# HutD family protein (Kineosporia): minibinder notes

The residue that stood out at this site was an aspartate close to the target's N-terminus. It was a negative charge beside a mostly nonpolar surface, and a binder could meet it with a positive charge. The target was a HutD family protein from Kineosporia, and the sequence used may be only one domain of it. The binder was an 80-residue minibinder. Everything described here, structures and binding effects alike, was computed and not measured, so whether any of these designs really binds is unknown.

Target sequence: MRLLDPATVTPVPWRNRAGLTRELWNEGPVRISLADLTADAPFSELPGIDRLFVLLSGSITLDGQALEPGGQMRFGGERPVTAVVHRPGRALNLMIHRGHGSGDITISEKAPAEADFVVVLGENRFAGIRLTPANR

Starting design: SRAELERRLAALLEEILRNGKPVEREAARQVKAEFEKYLASGGKASKIFIRLLRLMYYVNKSQGLPEAELVKAFLEAVMQ

In silico complex, binder last:
């Protein structure tokens, strides 16, 4: 179990200044980040990476799919995806090298007792991330 | 007193490390590491220690642990 606190991570502005990213984890085949989305922008292409995007706040459209808080979208990292930001918001990103398993994200008011990662988003808001290994 | 809160927090950390749920144990483990530095410094709370105490409070409160109020009281005492 890893307990992640975004408040201890310095945000890095995007090159186009349409958002900020906090890299919460980048070890082995797994990357976890928290993004602040403020303006329309394309996502970076990440060939060979499977992505799970979870909207935590705001309102956006990803390639024509509208997302509200709690909404999720899975896509291959090589897919050219553009965000349209209707209201600025935050999103949690899980990126896993293809062939190295998969992951699931659950948002809750109660910290999950067990998970591979728990992200503390606030006093009553947590993200639980569960990994499923390849060949399992 | 600060000394009583320190003793009670130490006891709570050891109890959680023995019997806590995985998320509670992980928060307690991180706090314990910084708590030891705090004690060695004569009671100087670092920014990291303060952040970890807040993290532990959020976790424990969300699990319904009444001992979360001890963590909150200690946090308030070290923040002045």

The aspartate was D5. Around it on the target lay M1 and L3, the stretch from E109 to E114, and the strand residues V118, V120, G122 and F126, with E123 and N124 at one edge. The starting binder covered this surface with two helices and the loop leading into the first of them.

From that loop and helix 2, K21 and P22 lay against A113 and E114. V23 reached M1, A111, P112, A113 and V118, and its backbone hydrogen-bonded with the backbone of A113. E26 touched M1.

From helix 3, R51 formed a salt bridge with D5, while L55 covered L3, D5 and V120. Y58 sat on V120, G122 and E123, V59 met L3, and K61 paired with E123. S62 and Q63 both hydrogen-bonded to the backbone of A111.

## A27I

The short version for A27I: likely far worse binding. The running best stayed as it was, which at this point meant the starting design.

A27 sat on helix 2 of the binder, where its small side chain only grazed the target's L3. In the mutant, I27 made a fuller contact with L3, but V59 on helix 3 lost its own contact with the same residue. One plausible reading is that the bulkier side chain crowded the space around L3, so that a contact gained in one place was paid for in another.

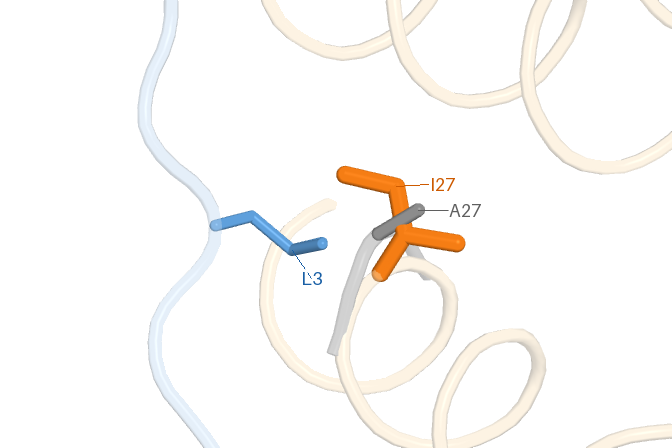
Close-up of A27I at the target's L3, with the old side chain in gray, the new one in orange and the target residue in blue. The close-ups each come from a single predicted structure, whose polar contacts are dashed; the discussion ignores those that don't recur across predictions.

## K21P

As a result of K21P, affinity toward the target was predicted to be lost, and by a wide margin. The mutation was not kept.

K21 lay in the binder's loop just before helix 2, with its side chain against A113 of the target. P21 made no lasting contact there. The damage also spread: V23 lost its backbone hydrogen bond with A113, E26 left M1, and R51 gave up its salt bridge with D5 for a contact with T8. Proline restricts the backbone, so it may have disturbed the way the chain entered helix 2.

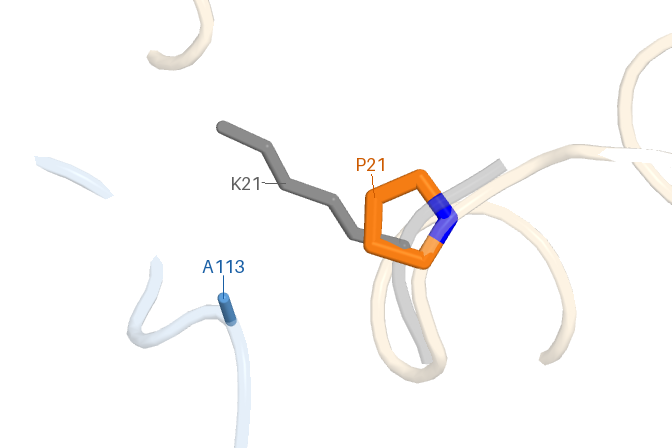
Close-up of K21P beside the target's A113.

## A27W

The sequence containing A27W was predicted to bind the target much more loosely. The starting design remained the running best.

This mutation put a far larger, aromatic side chain at the helix 2 position that had only brushed L3. The model gave no trustworthy placement for the mutant, so its contacts could not be read. Its result did agree with that of A27I, and both would fit a position with little room for added bulk.

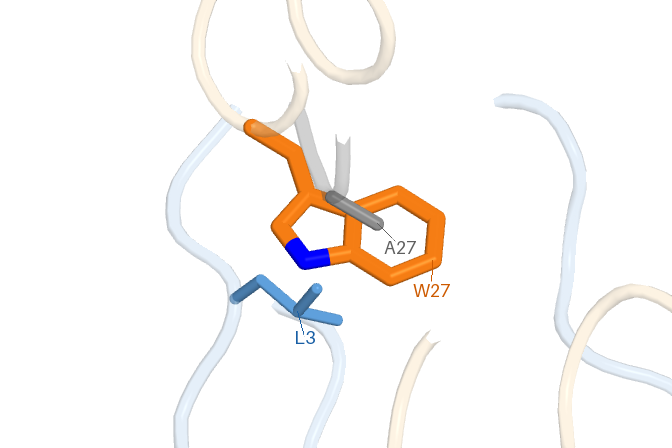
Close-up of A27W, laid onto the earlier design's pose, near the target's L3.

## Q30V

The short version for Q30V: likely far worse binding. The running best did not change.

Q30 was one turn further along helix 2 than A27, and it too had only a light contact with the target's L3. Valine exchanged a polar side chain for a shorter, nonpolar one. No reliable pose came out for this mutant. Since Q30 had so little contact to lose, the interface did not explain the size of the drop.

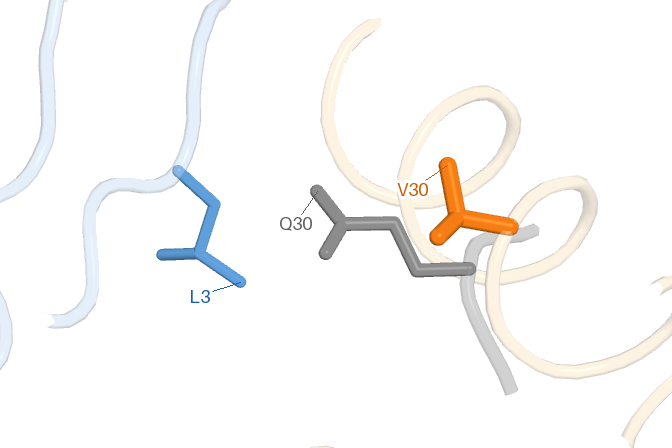
Close-up of Q30V, laid onto the earlier design's pose, near the target's L3.

## E26D

As a result of E26D, affinity toward the target was predicted to be lost, though less severely than with the mutations above. The starting design was kept.

E26 faced M1 of the target from helix 2. Aspartate carried the same negative charge on a shorter side chain, and D26 turned to L3 instead, touching it and hydrogen-bonding to its backbone. P22 gained a contact with M1, and R51 gained one with A7. On paper the mutant had more contacts, yet it ranked lower. One possible cost was that the binder's R29 now lay close to the target's R2, bringing two positive charges together.

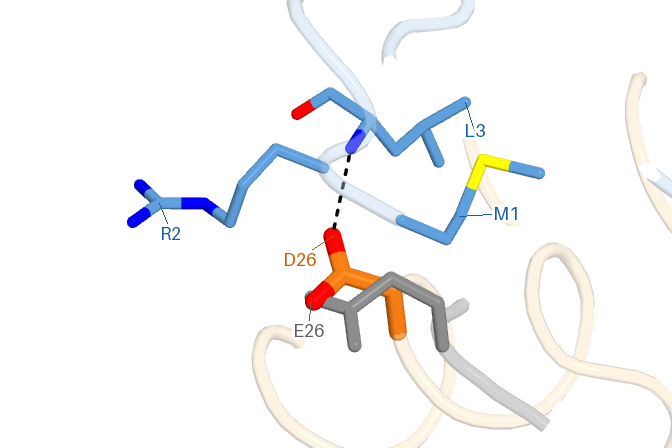
Close-up of E26D with the target's M1, R2 and L3.

## S62I

The sequence containing S62I was predicted to bind the target much more loosely. It was not carried forward.

S62 sat on helix 3 against K110 and F126 of the target, and its side chain hydrogen-bonded to the backbone of A111. Isoleucine was larger and had no polar group with which to make that bond. The mutant's pose was too uncertain to interpret, but losing the hydrogen bond was a likely part of the cost.

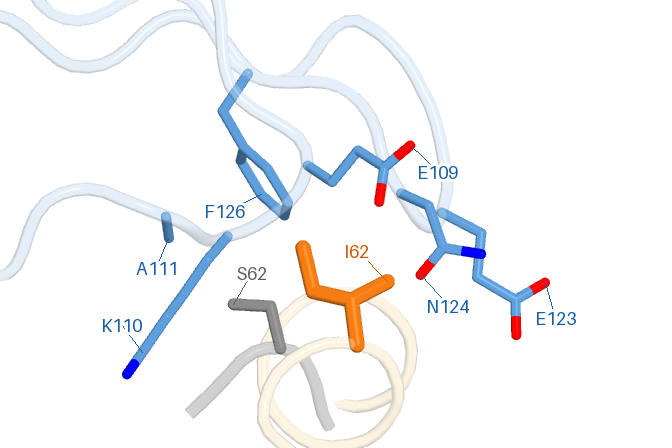
Close-up of S62I, laid onto the earlier design's pose, with the target's E109, K110, A111, E123, N124 and F126.

## V59I

The short version for V59I: likely better binding. This mutant became the running best, and I59 was carried into everything that followed.

V59 had touched only L3 of the target from helix 3. I59 kept that contact and added one with A111. E26 lost its contact with M1 in the same model, so the gain was not free. Isoleucine is slightly larger than valine and just as nonpolar, which probably let it cover more of the nonpolar surface formed by L3 and A111.

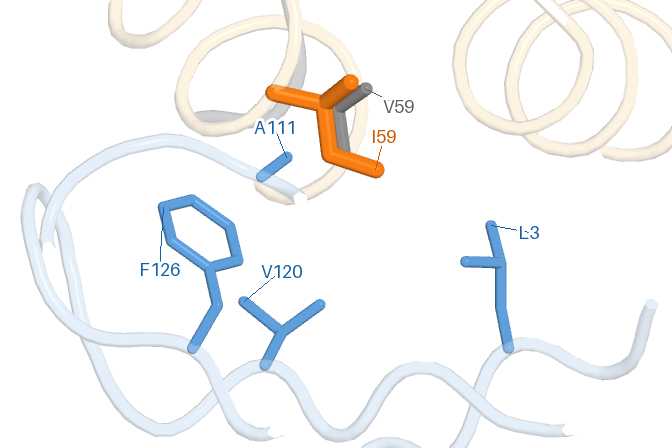
Close-up of V59I with the target's L3, A111, V120 and F126.

## Y58E

As a result of Y58E, affinity toward the target was predicted to be lost by a wide margin. The running best remained the design with I59.

Y58 had spread its aromatic ring over V120, G122 and E123 of the target. E58 managed only faint contacts with V120, N124 and F126. Two salt bridges disappeared as well, R51 with D5 and K61 with E123. Glutamate is charged and lacks the ring, so it was probably a poor partner for V120, and it also placed a second negative charge in the neighborhood of E123.

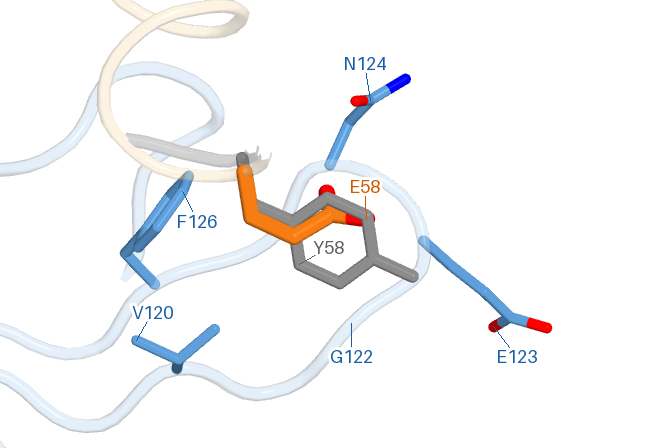
Close-up of Y58E with the target's V120, G122, E123, N124 and F126.

## Q63W

The sequence containing Q63W was predicted to bind the target more tightly. It became the running best, now carrying both I59 and W63.

Q63 was on helix 3, and its side chain hydrogen-bonded to the backbone of A111. W63 kept a hydrogen bond to that backbone and also rested against A111 and A113. Elsewhere the changes were mixed: E26 regained M1, while P22 lost A113 and V23 lost A111 and P112. Tryptophan offers a broad aromatic surface and can still form a hydrogen bond, which likely suited this stretch of small residues with exposed backbone.

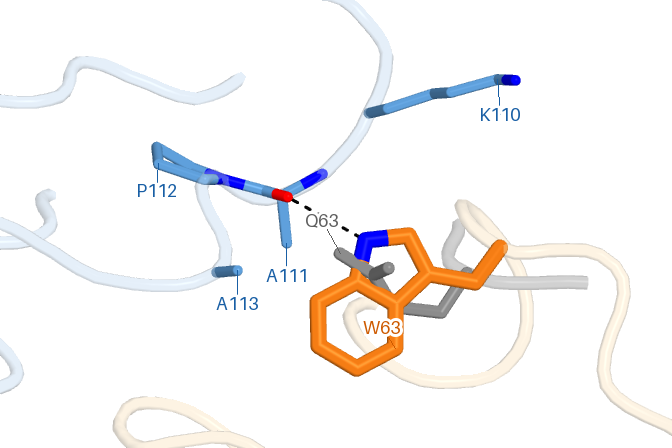
Close-up of Q63W with the target's K110, A111, P112 and A113.

## Y58E alongside W63

The short version for Y58E in the newer background: likely worse binding. The running best kept its tyrosine.

This was the same mutation as before, now made with W63 present. The predicted loss was plain but smaller than the first time. E58 again only skimmed V120 and F126, and K61 again lost its contact and salt bridge with E123. This time the R51 salt bridge with D5 held, V23 regained A111 and P112, and E26 gained L3. Those additions did not make up for the missing aromatic contact, which was the likeliest common cause of both results.

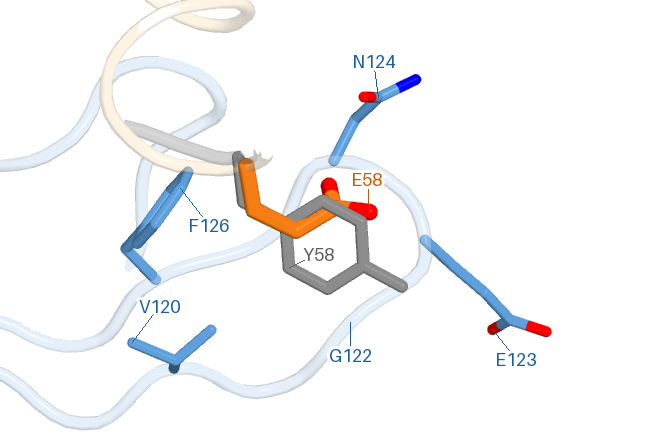
Close-up of Y58E in the W63 background, with the target's V120, G122, E123, N124 and F126.

## Q30K

As a result of Q30K, affinity toward the target was predicted to be neither gained nor lost. The running best was left unchanged.

Like Q30 before it, K30 made only a slight contact with the target's L3 from helix 2. R51 gained a packing contact with D5 in addition to its salt bridge. Swapping one long polar side chain for another probably mattered little where the target was hardly touched.

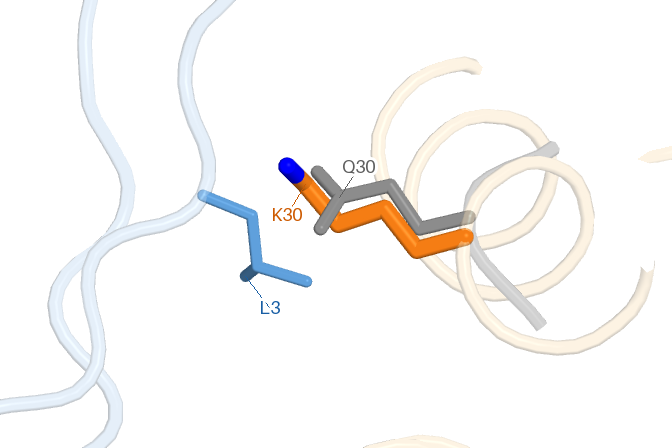
Close-up of Q30K near the target's L3.

## E26G

The sequence containing E26G was predicted to bind the target much more loosely. E26 stayed in the running best.

Glycine removed the side chain that had rested on M1, leaving only a trace of contact. V23 gained E114, but K21 lost A113 and R51 lost its salt bridge with D5. Glycine makes a helix more flexible, and that may be why the losses reached residues well away from the mutation.

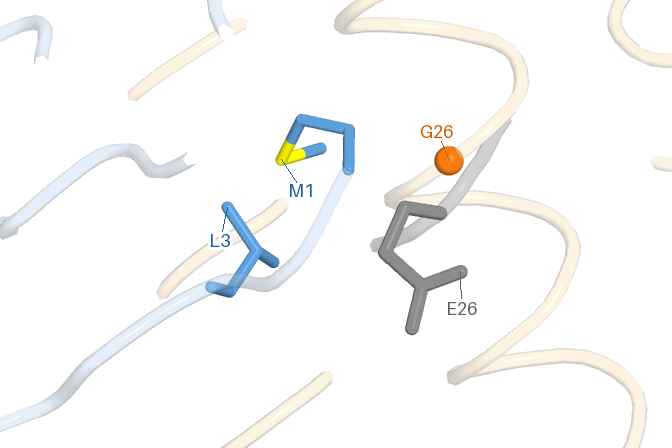
Close-up of E26G with the target's M1 and L3.

## I50V

The short version for I50V: likely no change. The mutation was not adopted.

I50 was on helix 3, next to R51 in sequence, but it made no lasting contact with the target, and neither did V50. Both are nonpolar and similar in size. A neutral result was in keeping with a modest change away from the interface.

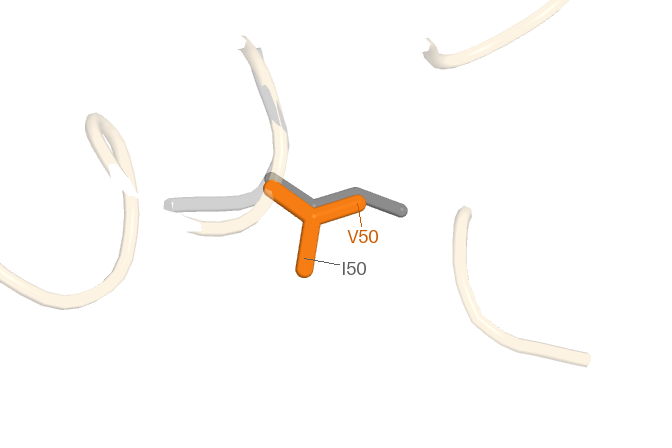
Close-up of I50V, with no target residue close enough to be shown.

## S62A

As a result of S62A, affinity toward the target was predicted to be lost, again by a wide margin. The running best kept its serine.

Alanine is close to serine in size but has no hydroxyl group, so it could not keep the side-chain hydrogen bond to the backbone of A111. The model did not settle on a dependable pose, and the remaining contacts could not be compared. Still, isoleucine and alanine differ greatly in bulk and both failed here in the predictions, which pointed to the lost hydrogen bond more than to size.

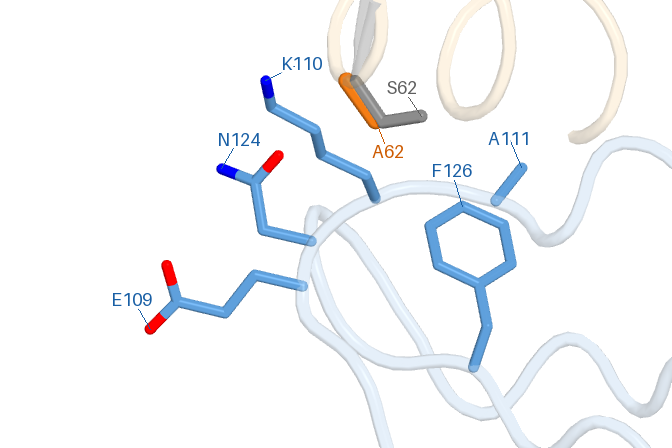
Close-up of S62A, laid onto the earlier design's pose, with the target's E109, K110, A111, N124 and F126.

## Q30L

The sequence containing Q30L was predicted to bind the target with unchanged tightness. It did not replace the running best.

L30 made a fuller contact with the target's L3 than glutamine had, and V23 gained P112. Neither addition improved the prediction. The contacts alone did not show why, though a single extra nonpolar contact at the rim of an interface may be worth little.

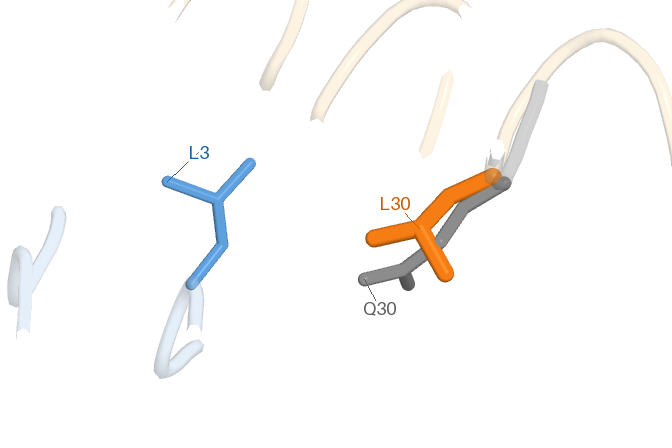
Close-up of Q30L at the target's L3.

## V23M

The short version for V23M: likely far worse binding. Valine remained in the running best.

V23, near the start of helix 2, had touched M1, A113 and V118 of the target while its backbone hydrogen-bonded with that of A113. M23 held on to M1 and V118 and reached L3, but it lost both the contact and the backbone bond with A113. K21 lost A113, P22 lost E114 and E26 lost M1. Methionine is longer than valine, and fitting it in may have pushed this end of the helix out of place.

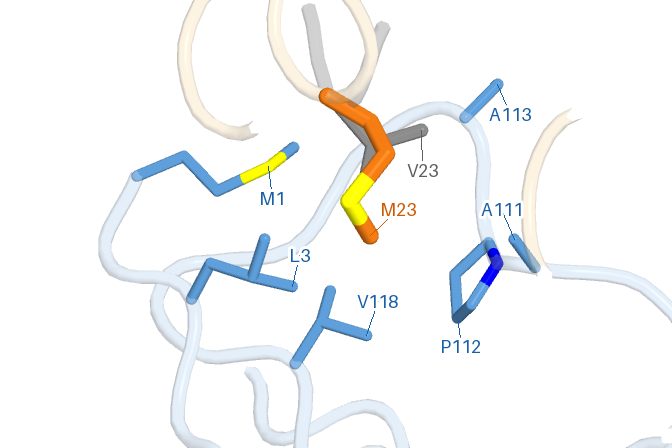
Close-up of V23M with the target's M1, L3, A111, P112, A113 and V118.

## R51H

As a result of R51H, affinity toward the target was predicted to be lost by a wide margin. The running best kept its arginine.

R51 had formed the salt bridge with D5 from helix 3 and also lain against T8. H51 made no lasting contact with the target, and L55 lost L3 as well. Histidine is shorter than arginine and mostly uncharged near neutral pH, so it was probably a weak substitute opposite an aspartate.

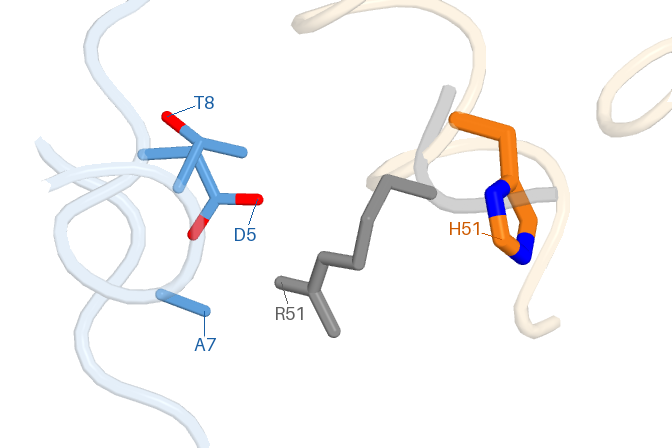
Close-up of R51H with the target's D5, A7 and T8.

## Final design: V59I/Q63W

The overall best was the design carrying V59I and Q63W. It was predicted to bind far better than the starting design. Each mutation was tested on its own step, the second on top of the first, and each brought a predicted gain.

Final design: SRAELERRLAALLEEILRNGKPVEREAARQVKAEFEKYLASGGKASKIFIRLLRLMYYINKSWGLPEAELVKAFLEAVMQ

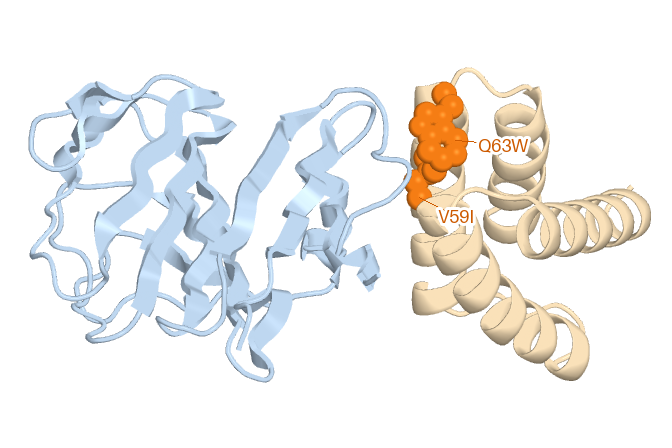
The whole final complex, with the target in pale blue, the binder in pale orange and the side chains that differ from the start as orange spheres.

## What this target wants from a binder

The predictions favored a binder that met the target's charges with opposite charges, covered its nonpolar strands, and hydrogen-bonded to the exposed backbone around A111 and A113.

Helix 3 carried much of this. Position 51 favored arginine opposite D5, and histidine was a poor replacement. Position 58 favored tyrosine over V120, G122 and E123; glutamate lost in both backgrounds. Position 59 favored isoleucine over valine against L3 and A111. Position 62 favored serine, since neither isoleucine nor alanine could keep the side-chain hydrogen bond to A111. Position 63 favored tryptophan, which added aromatic contact without giving up its hydrogen bond. L55 and K61 also made contacts, to L3, D5 and V120 and to E123 respectively, but neither was mutated, so their importance remained untested.

Helix 2 and the loop before it needed a lighter touch. Position 23 favored valine over methionine, with its backbone paired to A113. Position 21 favored lysine over proline, and position 26 favored glutamate over both aspartate and glycine. Position 27 favored alanine, as both larger side chains did badly. Position 30 accepted lysine or leucine with no predicted change; valine did badly there, but it was tried only in the starting background, so that warning was less certain.

The predictions advised against proline or glycine where helix 2 meets the target, added bulk at position 27, a negative charge at position 58, and the loss of the hydroxyl at position 62. They also cautioned against counting contacts: A27I, E26D and Q30L each gained contact with L3, and none of them was predicted to bind better.